An isoleucine on an exposed β-strand marks the middle of this site on the target, a DUF1652 domain-containing protein from Pseudomonas. A 75-residue minibinder lies alongside that strand. All structures and outcomes here are computed, and none rests on a binding measurement.

Target sequence: MALSELELRHIIERSFLPLQCKCVIDSRGELSVELLDQSTGRNLIAGGIPRSHFDSCRGIANFVAEMKAQLATQGGGEAVSRRG

Starting binder: GPIEIRFERDPESGSFKVLVYGDYEEFSSGEAFTRSVIAALERALARSTDESEREALRGVIALFREKLREILAAQ

In silico complex, binder last:
Amino acid sequence: MALSELELRHIIERSFLPLQCKCVIDSRGELSVELLDQSTGRNLIAGGIPRSHFDSCRGIANFVAEMKAQLATQGGGEAVSRRG
Amino acid sequence: GPIEIRFERDPESGSFKVLVYGDYEEFSSGEAFTRSVIAALERALARSTDESEREALRGVIALFREKLREILAAQ
Repeated sequence: MALSELELRHIIERSFLPLQCKCVIDSRGELSVELLDQSTGRNLIAGGIPRSHFDSCRGIANFVAEMKAQLATQGGGEAVSRRG
Repeated sequence: GPIEIRFERDPESGSFKVLVYGDYEEFSSGEAFTRSVIAALERALARSTDESEREALRGVIALFREKLREILAAQ
């Protein structure tokens, strides 16, 4: 049985914990995600993610690791983004 | 800081991945943050001439418009 869109989104969102994740799969089958790191206040939004990146357990794991790495490294300006 | 948008071309599909960075703590509410992200994305879409980039932007905008709709419905 193929996973429903709701089940797939749930798996992806759970895979990002403890980061908060909200995602949607559009009519073209592309994924968009929002990630919030509540401990730092940093937010990363990624869209245009092709289906091949999340249609398998290995794909999801690789995608999650990549996004976590981008959130960690792309926040190089973290100190300047704090409320002043 | 401001909302920052970056694009990465996905080598597998050739399409653009849109990366949007924001400091959630700079905003008074989730509604304010969400509206600011949408505004930044719409400005980026207005400037974009690459159809793959435009398609990726539309996807992220749709995500945030749905998020905004949910926020407003809960009030």

Val18, Val20 and Gly22 in the binder's second strand form backbone hydrogen bonds with target Gly47, Ile45 and Asn43, while its second helix lies across the target's sheet. Each trial mutates the baseline, meaning the best binder so far.

## Trial 1: Y21S

Tyr21, in the binder's second strand, rests against target Leu44 and Gln74. With serine in its place, the design ranks lower. No reliable bound arrangement emerges, and serine is probably too short to cover the surface under the ring.

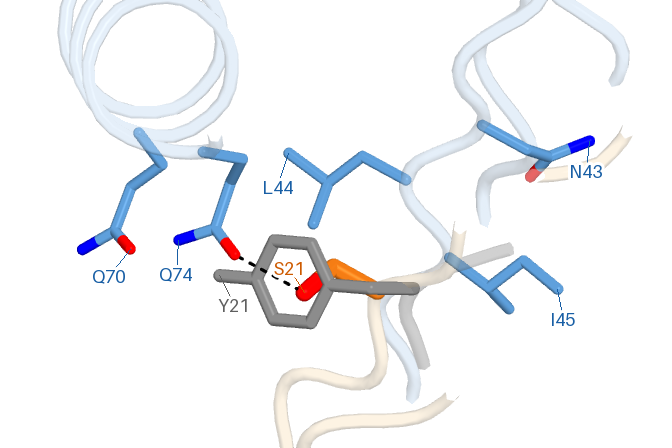
Y21S, with the old side chain in gray, the new one in orange and target residues including Leu44, Gln70 and Gln74 in blue. These views use one predicted model apiece and draw its polar contacts as dashes; the text counts only contacts that most of the models share.

## Trial 2: S13Q+F64Y+K67Y

Binder loop residue Ser13 grazes target Pro50. In the second helix, Phe64 lies against target Glu34 and Ile45, and Lys67 forms a salt bridge with Glu34. Together the mutations are predicted to impair binding severely. The binder cannot be placed with confidence; losing the salt bridge may contribute, but no mutation is isolated.

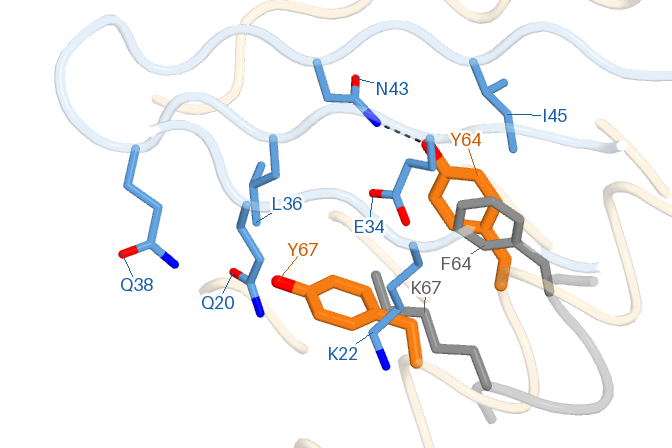
F64Y+K67Y near target Lys22, Glu34 and Ile45.

## Trial 3: K17I+D23N+E25Y

In the binder's second strand, Lys17 pairs with target Glu66 and Asp23 brushes target Gly41, which Glu25 contacts from the following loop. This variant ranks far higher and becomes the baseline.

Ile17 now packs against target Ile49 and Pro50. Asn23 hydrogen-bonds to the backbone of target Thr40, and Tyr25 to that of Gln38 while covering Gln38, Thr40 and Gly41. Binder Asp10 gains contact with target His53, although Glu8 loses its hydrogen bond to target Gln70 and some helix packing goes too. Nonpolar contact at one end of the strand and hydrogen-bond donors at the other plausibly outweigh the losses, but the credit cannot be divided.

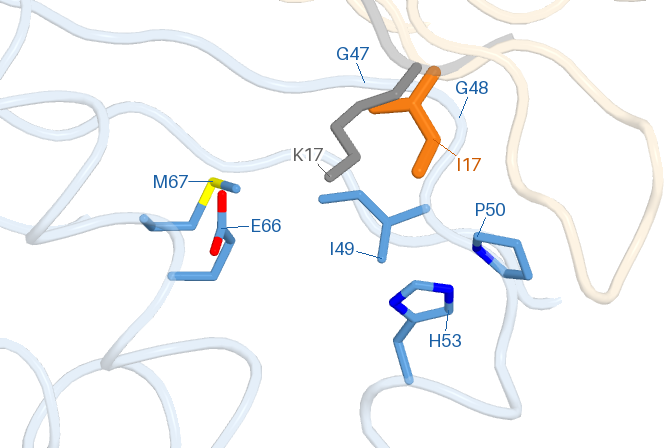
K17I beside target Ile49, Pro50 and Glu66.

## Trial 4: I17T+V20A+G22H

Along the binder's second strand, Ile17 touches target Ile49 and Pro50, while Val20 and Gly22 pair with target Ile45 and Asn43. A large reduction in affinity is expected. Both backbone pairings survive, but the binder shifts: Thr17 only skims target Gly47, and His22 presses on Asn43 and Ile45. Reduced nonpolar surface and added bulk at position 22 may both matter.

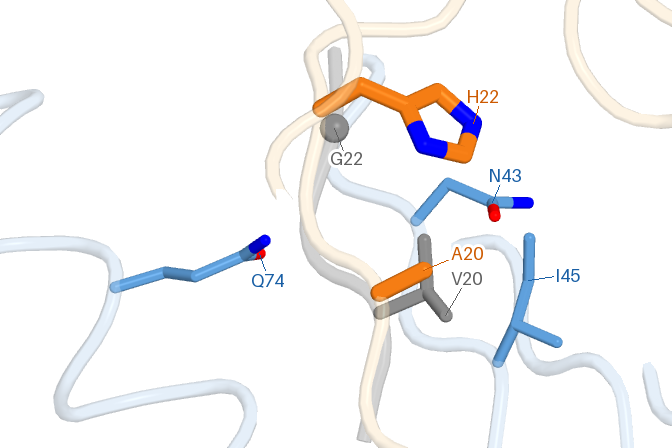
V20A+G22H with target Asn43, Ile45 and Gln74.

## Trial 5: E8F

Glu8, in the binder's first strand, makes only marginal contact with target Gln70. Phenylalanine here ranks lower. The ring reaches target Arg83, while binder Leu63 and Phe64 lose their packing against target Val24 and Glu34. Other helix contacts appear, so the cause is unclear.

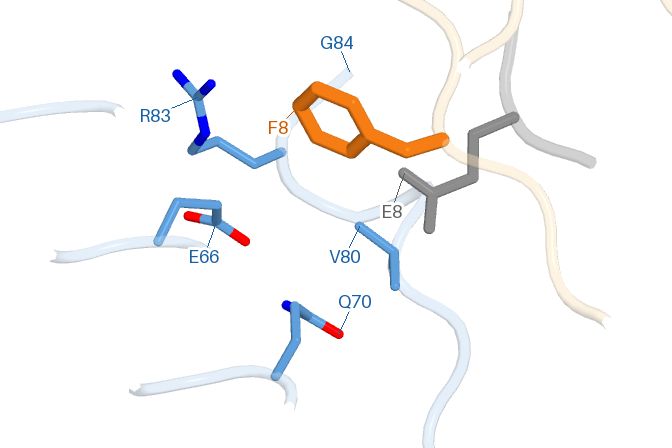
E8F with target Glu66, Gln70 and Arg83.

## Trial 6: Y21F+N23D+K67P

In the baseline, binder strand residues Tyr21 and Asn23 hydrogen-bond to target Gln70 and Thr40, and helical Lys67 pairs with target Glu34. The combination is predicted to impair binding greatly. All of these polar links disappear and the binder moves, though Phe21 still covers target Leu44 and Gln74. Proline may also distort the helix.

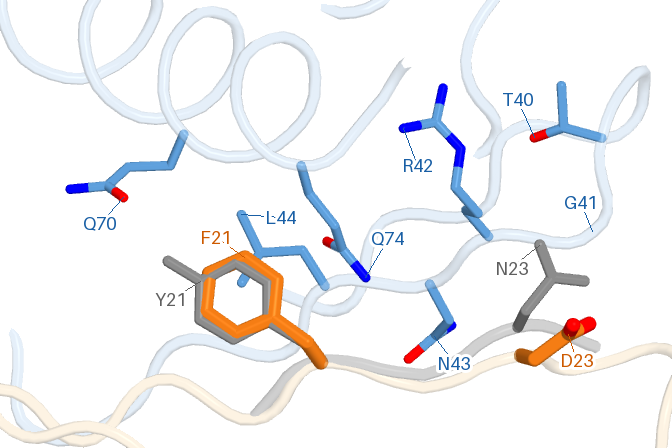
Y21F+N23D near target Thr40, Leu44, Gln70 and Gln74.

## Trial 7: V20R

Val20, midway along the binder's second strand, meets target Ile45 through both backbone pairing and packing. Arginine ranks far lower. It makes only faint contact with target Asn43, and the displaced binder loses contacts with target Ile49 and His53. A long, charged side chain probably cannot fit this nonpolar spot without disrupting the paired strands.

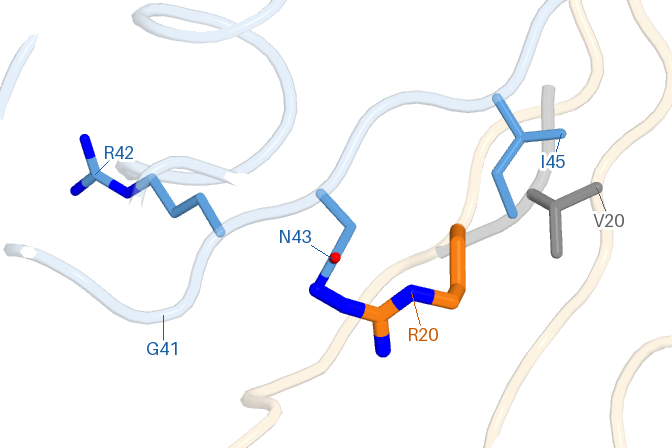
V20R near target Asn43 and Ile45, with the old binder superimposed on the new pose.

## Trial 8: F16D

Phe16, early in the binder's second strand, hardly reaches target Gly47 and Gly48. Aspartate is expected to reduce affinity sharply. No dependable complex is predicted, and such slight contacts do not explain the result. The ring may instead support the binder's own fold.

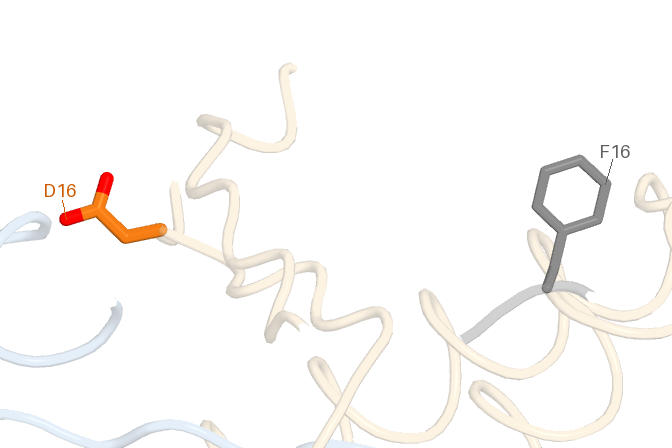
F16D superimposed on the earlier design's pose, with no target residue close enough to draw.

## Trial 9: L19I+N23V+E55Y

Binder strand residue Leu19 sits on target Leu44 and Ala46, Asn23 bonds to the target's Thr40 backbone, and Glu55 in the second helix pairs with target Arg28. The variant ranks far lower. In a shifted pose, Ile19 keeps only Leu44, Val23 loses the hydrogen bond, and Tyr55 touches Arg28 without a complementary charge. The lost polar interactions are a plausible cause.

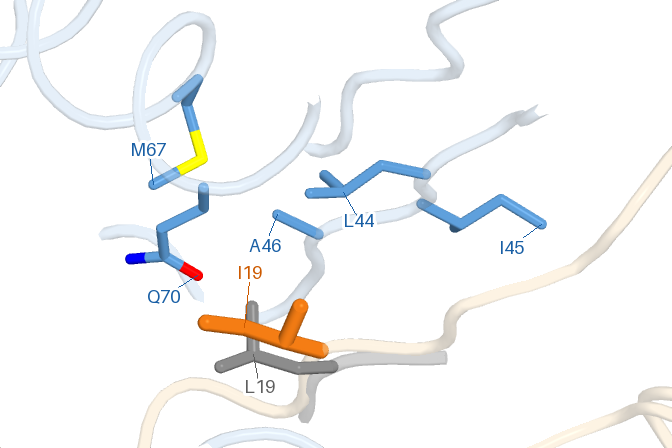
L19I beside target Leu44 and Ala46.

## Trial 10: Y21E

Binder Tyr21 covers target Leu44 and Gln74 and hydrogen-bonds to Gln70. Glutamate is predicted to impair binding severely, leaving no trustworthy pose. As with serine, loss of the ring probably matters, and a charge next to Leu44 may add to the cost.

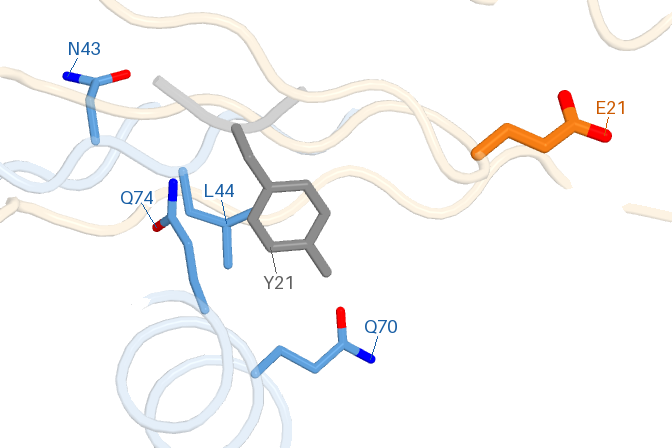
Y21E superimposed on the earlier design's pose, near target Leu44, Gln70 and Gln74.

## Trial 11: Y24Q

Binder loop residue Tyr24 lies against target Leu36 and Gly41 and shares a backbone hydrogen bond with Gly41. Glutamine ranks about the same and is not carried forward. The packing goes but the backbone bond stays, suggesting that this ring contributes little.

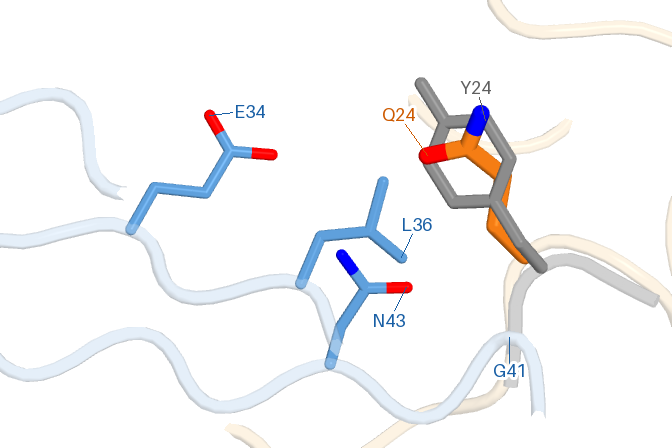
Y24Q with target Leu36 and Gly41.

## Trial 12: E12A+Y25I+F64H

In the binder's loops, Glu12 hydrogen-bonds to target Ser52 and Tyr25 spans target Gln38, Thr40 and Gly41; helical Phe64 touches target Glu34 and Ile45. These mutations are expected to reduce affinity. Ala12 has no lasting contact, Ile25 retains only Gly41, and His64 only Ile45. The missing hydrogen bonds to Ser52 and the Gln38 backbone may account for part of the drop.

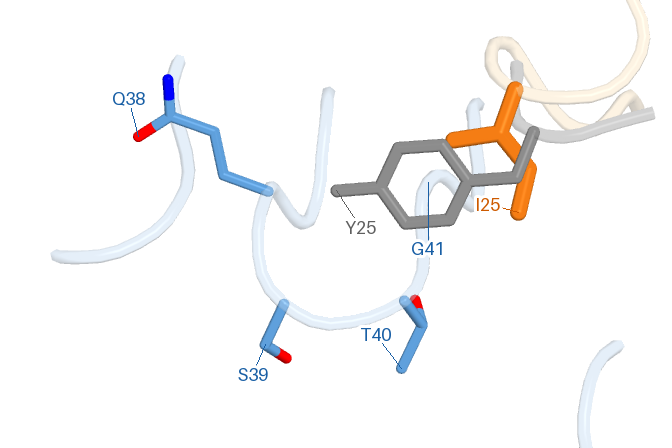
Y25I beside target Gln38, Thr40 and Gly41.

## Trial 13: V18L+V20I+Y25R

Binder Val18 and Val20 pair with and pack against target Gly47 and Ile45, while Tyr25 bonds to the target's Gln38 backbone. The result ranks lower. Strand pairing persists and Arg25 bonds to the backbones of target Gln38 and Ser39, but Leu18 no longer packs against Gly47, nor binder Phe64 against target Glu34. The larger strand residues may fit less snugly.

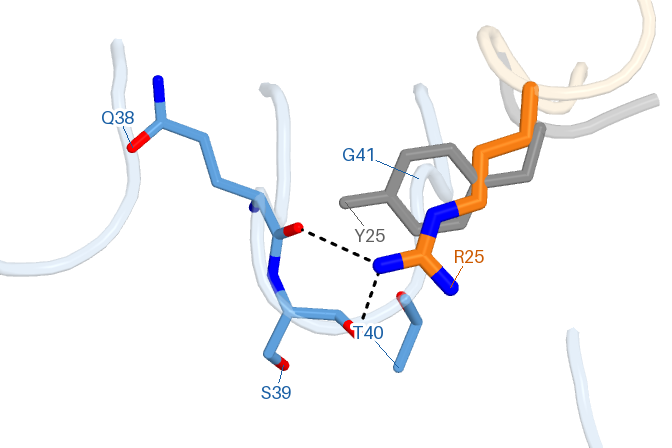
Y25R with target Gln38, Ser39, Thr40 and Gly41.

## Trial 14: F33R+E55Y+F64A

Phe33 in the binder's first helix touches target Asn43. In the second, Glu55 pairs with target Arg28 and Phe64 covers target Glu34 and Ile45. Predicted binding is greatly impaired. Arg33 and Ala64 make no stable target contact, and Tyr55 trades the salt bridge for a hydrogen bond to target Asp26 and packing against Arg28 and Glu30. The helices probably cover the sheet less well.

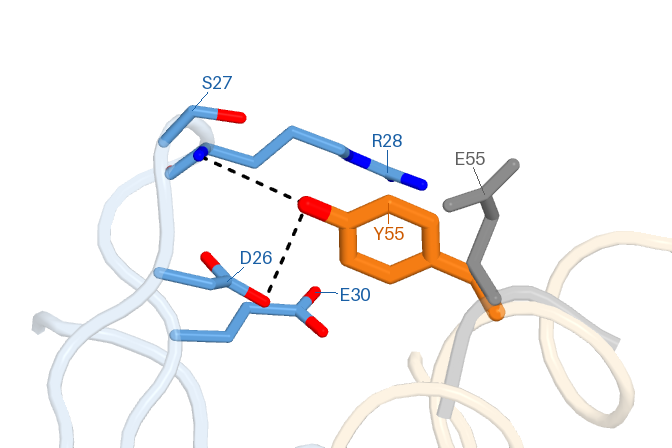
E55Y near target Asp26, Arg28 and Glu30.

## Trial 15: F64Q

Phe64, in the binder's second helix, contacts both charged Glu34 and nonpolar Ile45 on the target. Glutamine is expected to enhance affinity, and it joins the baseline. Gln64 still packs against Ile45 and adds a hydrogen bond to Glu34, while binder Val37 regains contact with Ile45. Its flexible chain and amide seem to serve both neighbours, which histidine and alanine did not do in their combinations.

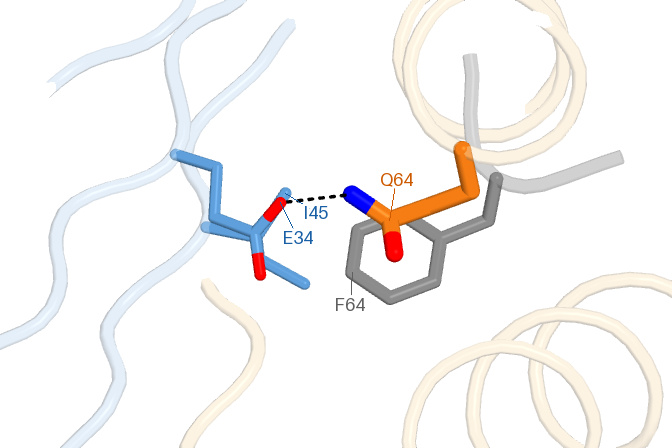
F64Q with target Glu34 and Ile45.

## Trial 16: F16H+V18T+E55N

In the binder, Phe16 grazes target Gly47 and Gly48, Val18 pairs with and rests on Gly47, and Glu55 forms a salt bridge with target Arg28. This set ranks lower. His16 stays peripheral, Thr18 keeps only the backbone bond, and Asn55 touches Arg28 without charge pairing. Either the more polar strand or the lost salt bridge could be responsible.

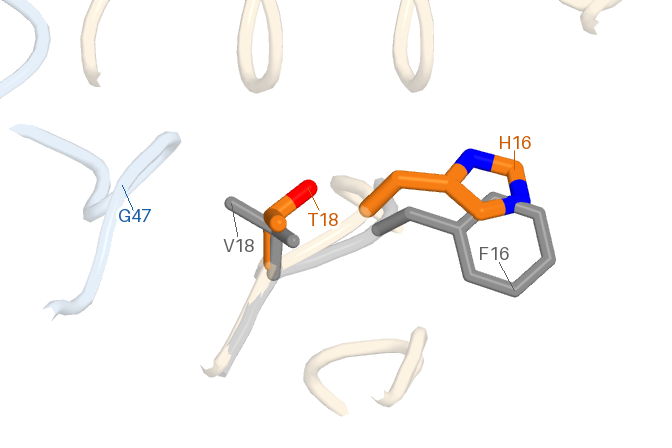
F16H+V18T near target Gly47.

## Trial 17: L19K

Leu19 extends from the binder's second strand onto target Leu44 and Ala46. Lysine leaves predicted binding essentially unchanged, so leucine stays. Lys19 lies along Leu44 and hydrogen-bonds to target Gln70, which loses its bond to binder Tyr21. The gain and the loss appear to cancel.

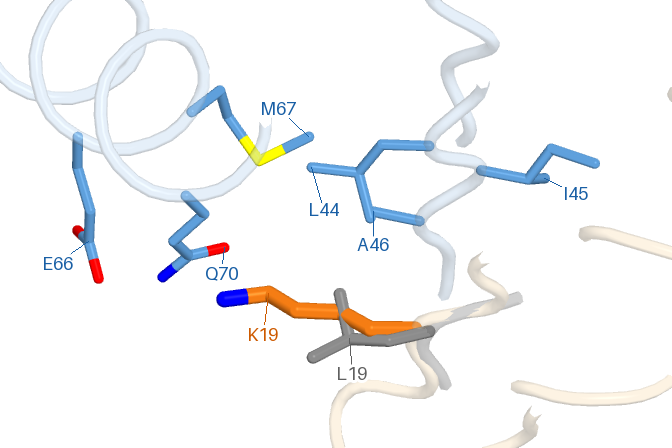
L19K with target Leu44, Ala46 and Gln70.

## Trial 18: I17Y

Binder strand residue Ile17 sits against target Pro50 in this baseline. With tyrosine, the design ranks lower. The ring lies on target Gly48 and Ile49 instead, leaving Pro50 to binder Ser15. A compact nonpolar side chain seems to match the proline surface better.

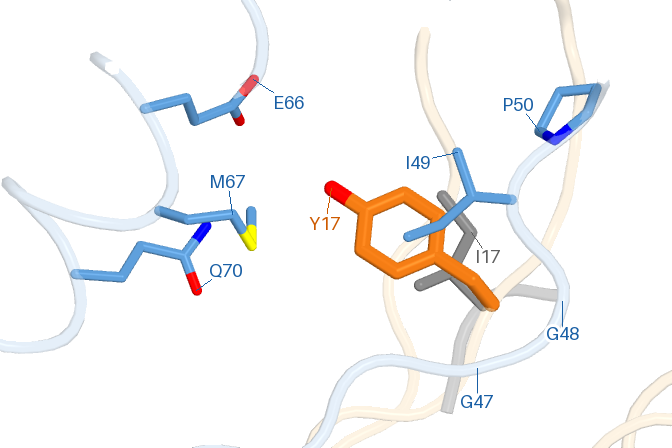
I17Y beside target Gly48, Ile49 and Pro50.

## Trial 19: Y25R

Binder loop residue Tyr25 bonds to the target's Gln38 backbone and covers Gln38, Thr40 and Gly41. Arginine ranks about level, and tyrosine is kept. Arg25 bonds to the backbones of target Gln38 and Ser39 while packing against Thr40 and Gly41, so either long donor appears to serve. This points to V18L+V20I as the likelier burden in trial 13, although the baseline differed.

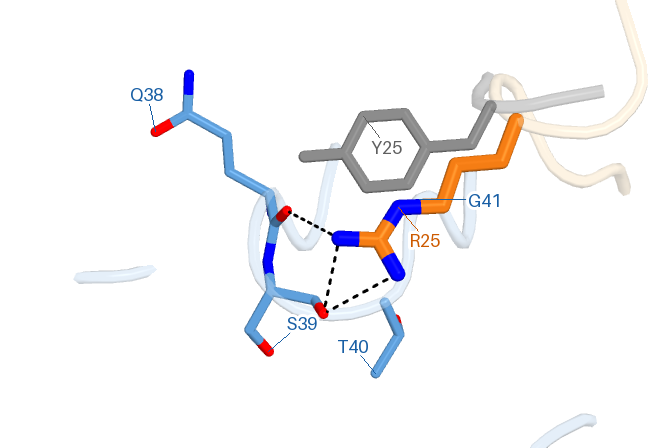
Y25R alongside target Gln38, Ser39, Thr40 and Gly41.

## The best design

The top-ranked binder carries K17I+D23N+E25Y+F64Q. It ranks far higher than the start, and its interface is predicted with confidence.

Final sequence: GPIEIRFERDPESGSFIVLVYGNYYEFSSGEAFTRSVIAALERALARSTDESEREALRGVIALQREKLREILAAQ

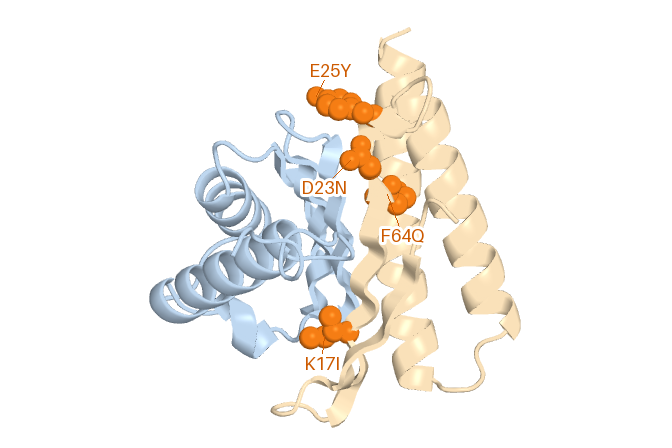
The final complex, with the target in pale blue, the binder in pale orange and side chains that differ from the start as orange spheres.

## What this target wants

The predictions favor a binder strand that pairs with target Gly47, Ile45 and Asn43 through compact residues: Val18, Val20 and Gly22. Along it, they prefer isoleucine at 17 against target Pro50 and tyrosine at 21 against target Leu44, Gln70 and Gln74. The target's Gln38 to Gly41 stretch appears to suit hydrogen-bond donors, with asparagine at binder position 23 and tyrosine or arginine at 25. Position 19 tolerates lysine, and 24 glutamine.

On the second helix, the predictions favor glutamine at 64, bridging target Glu34 and Ile45. The best design also keeps Leu63 on the target's sheet, and salt bridges from Glu55, Lys67 and Glu70 to target Arg28, Glu34 and Lys22, respectively.

Single mutations argue against phenylalanine at binder position 8, aspartate at 16, tyrosine at 17, arginine at 20, and serine or glutamate at 21. Removing the salt bridges at 55 or 67 also looks unfavorable, though that evidence comes only from combined mutations.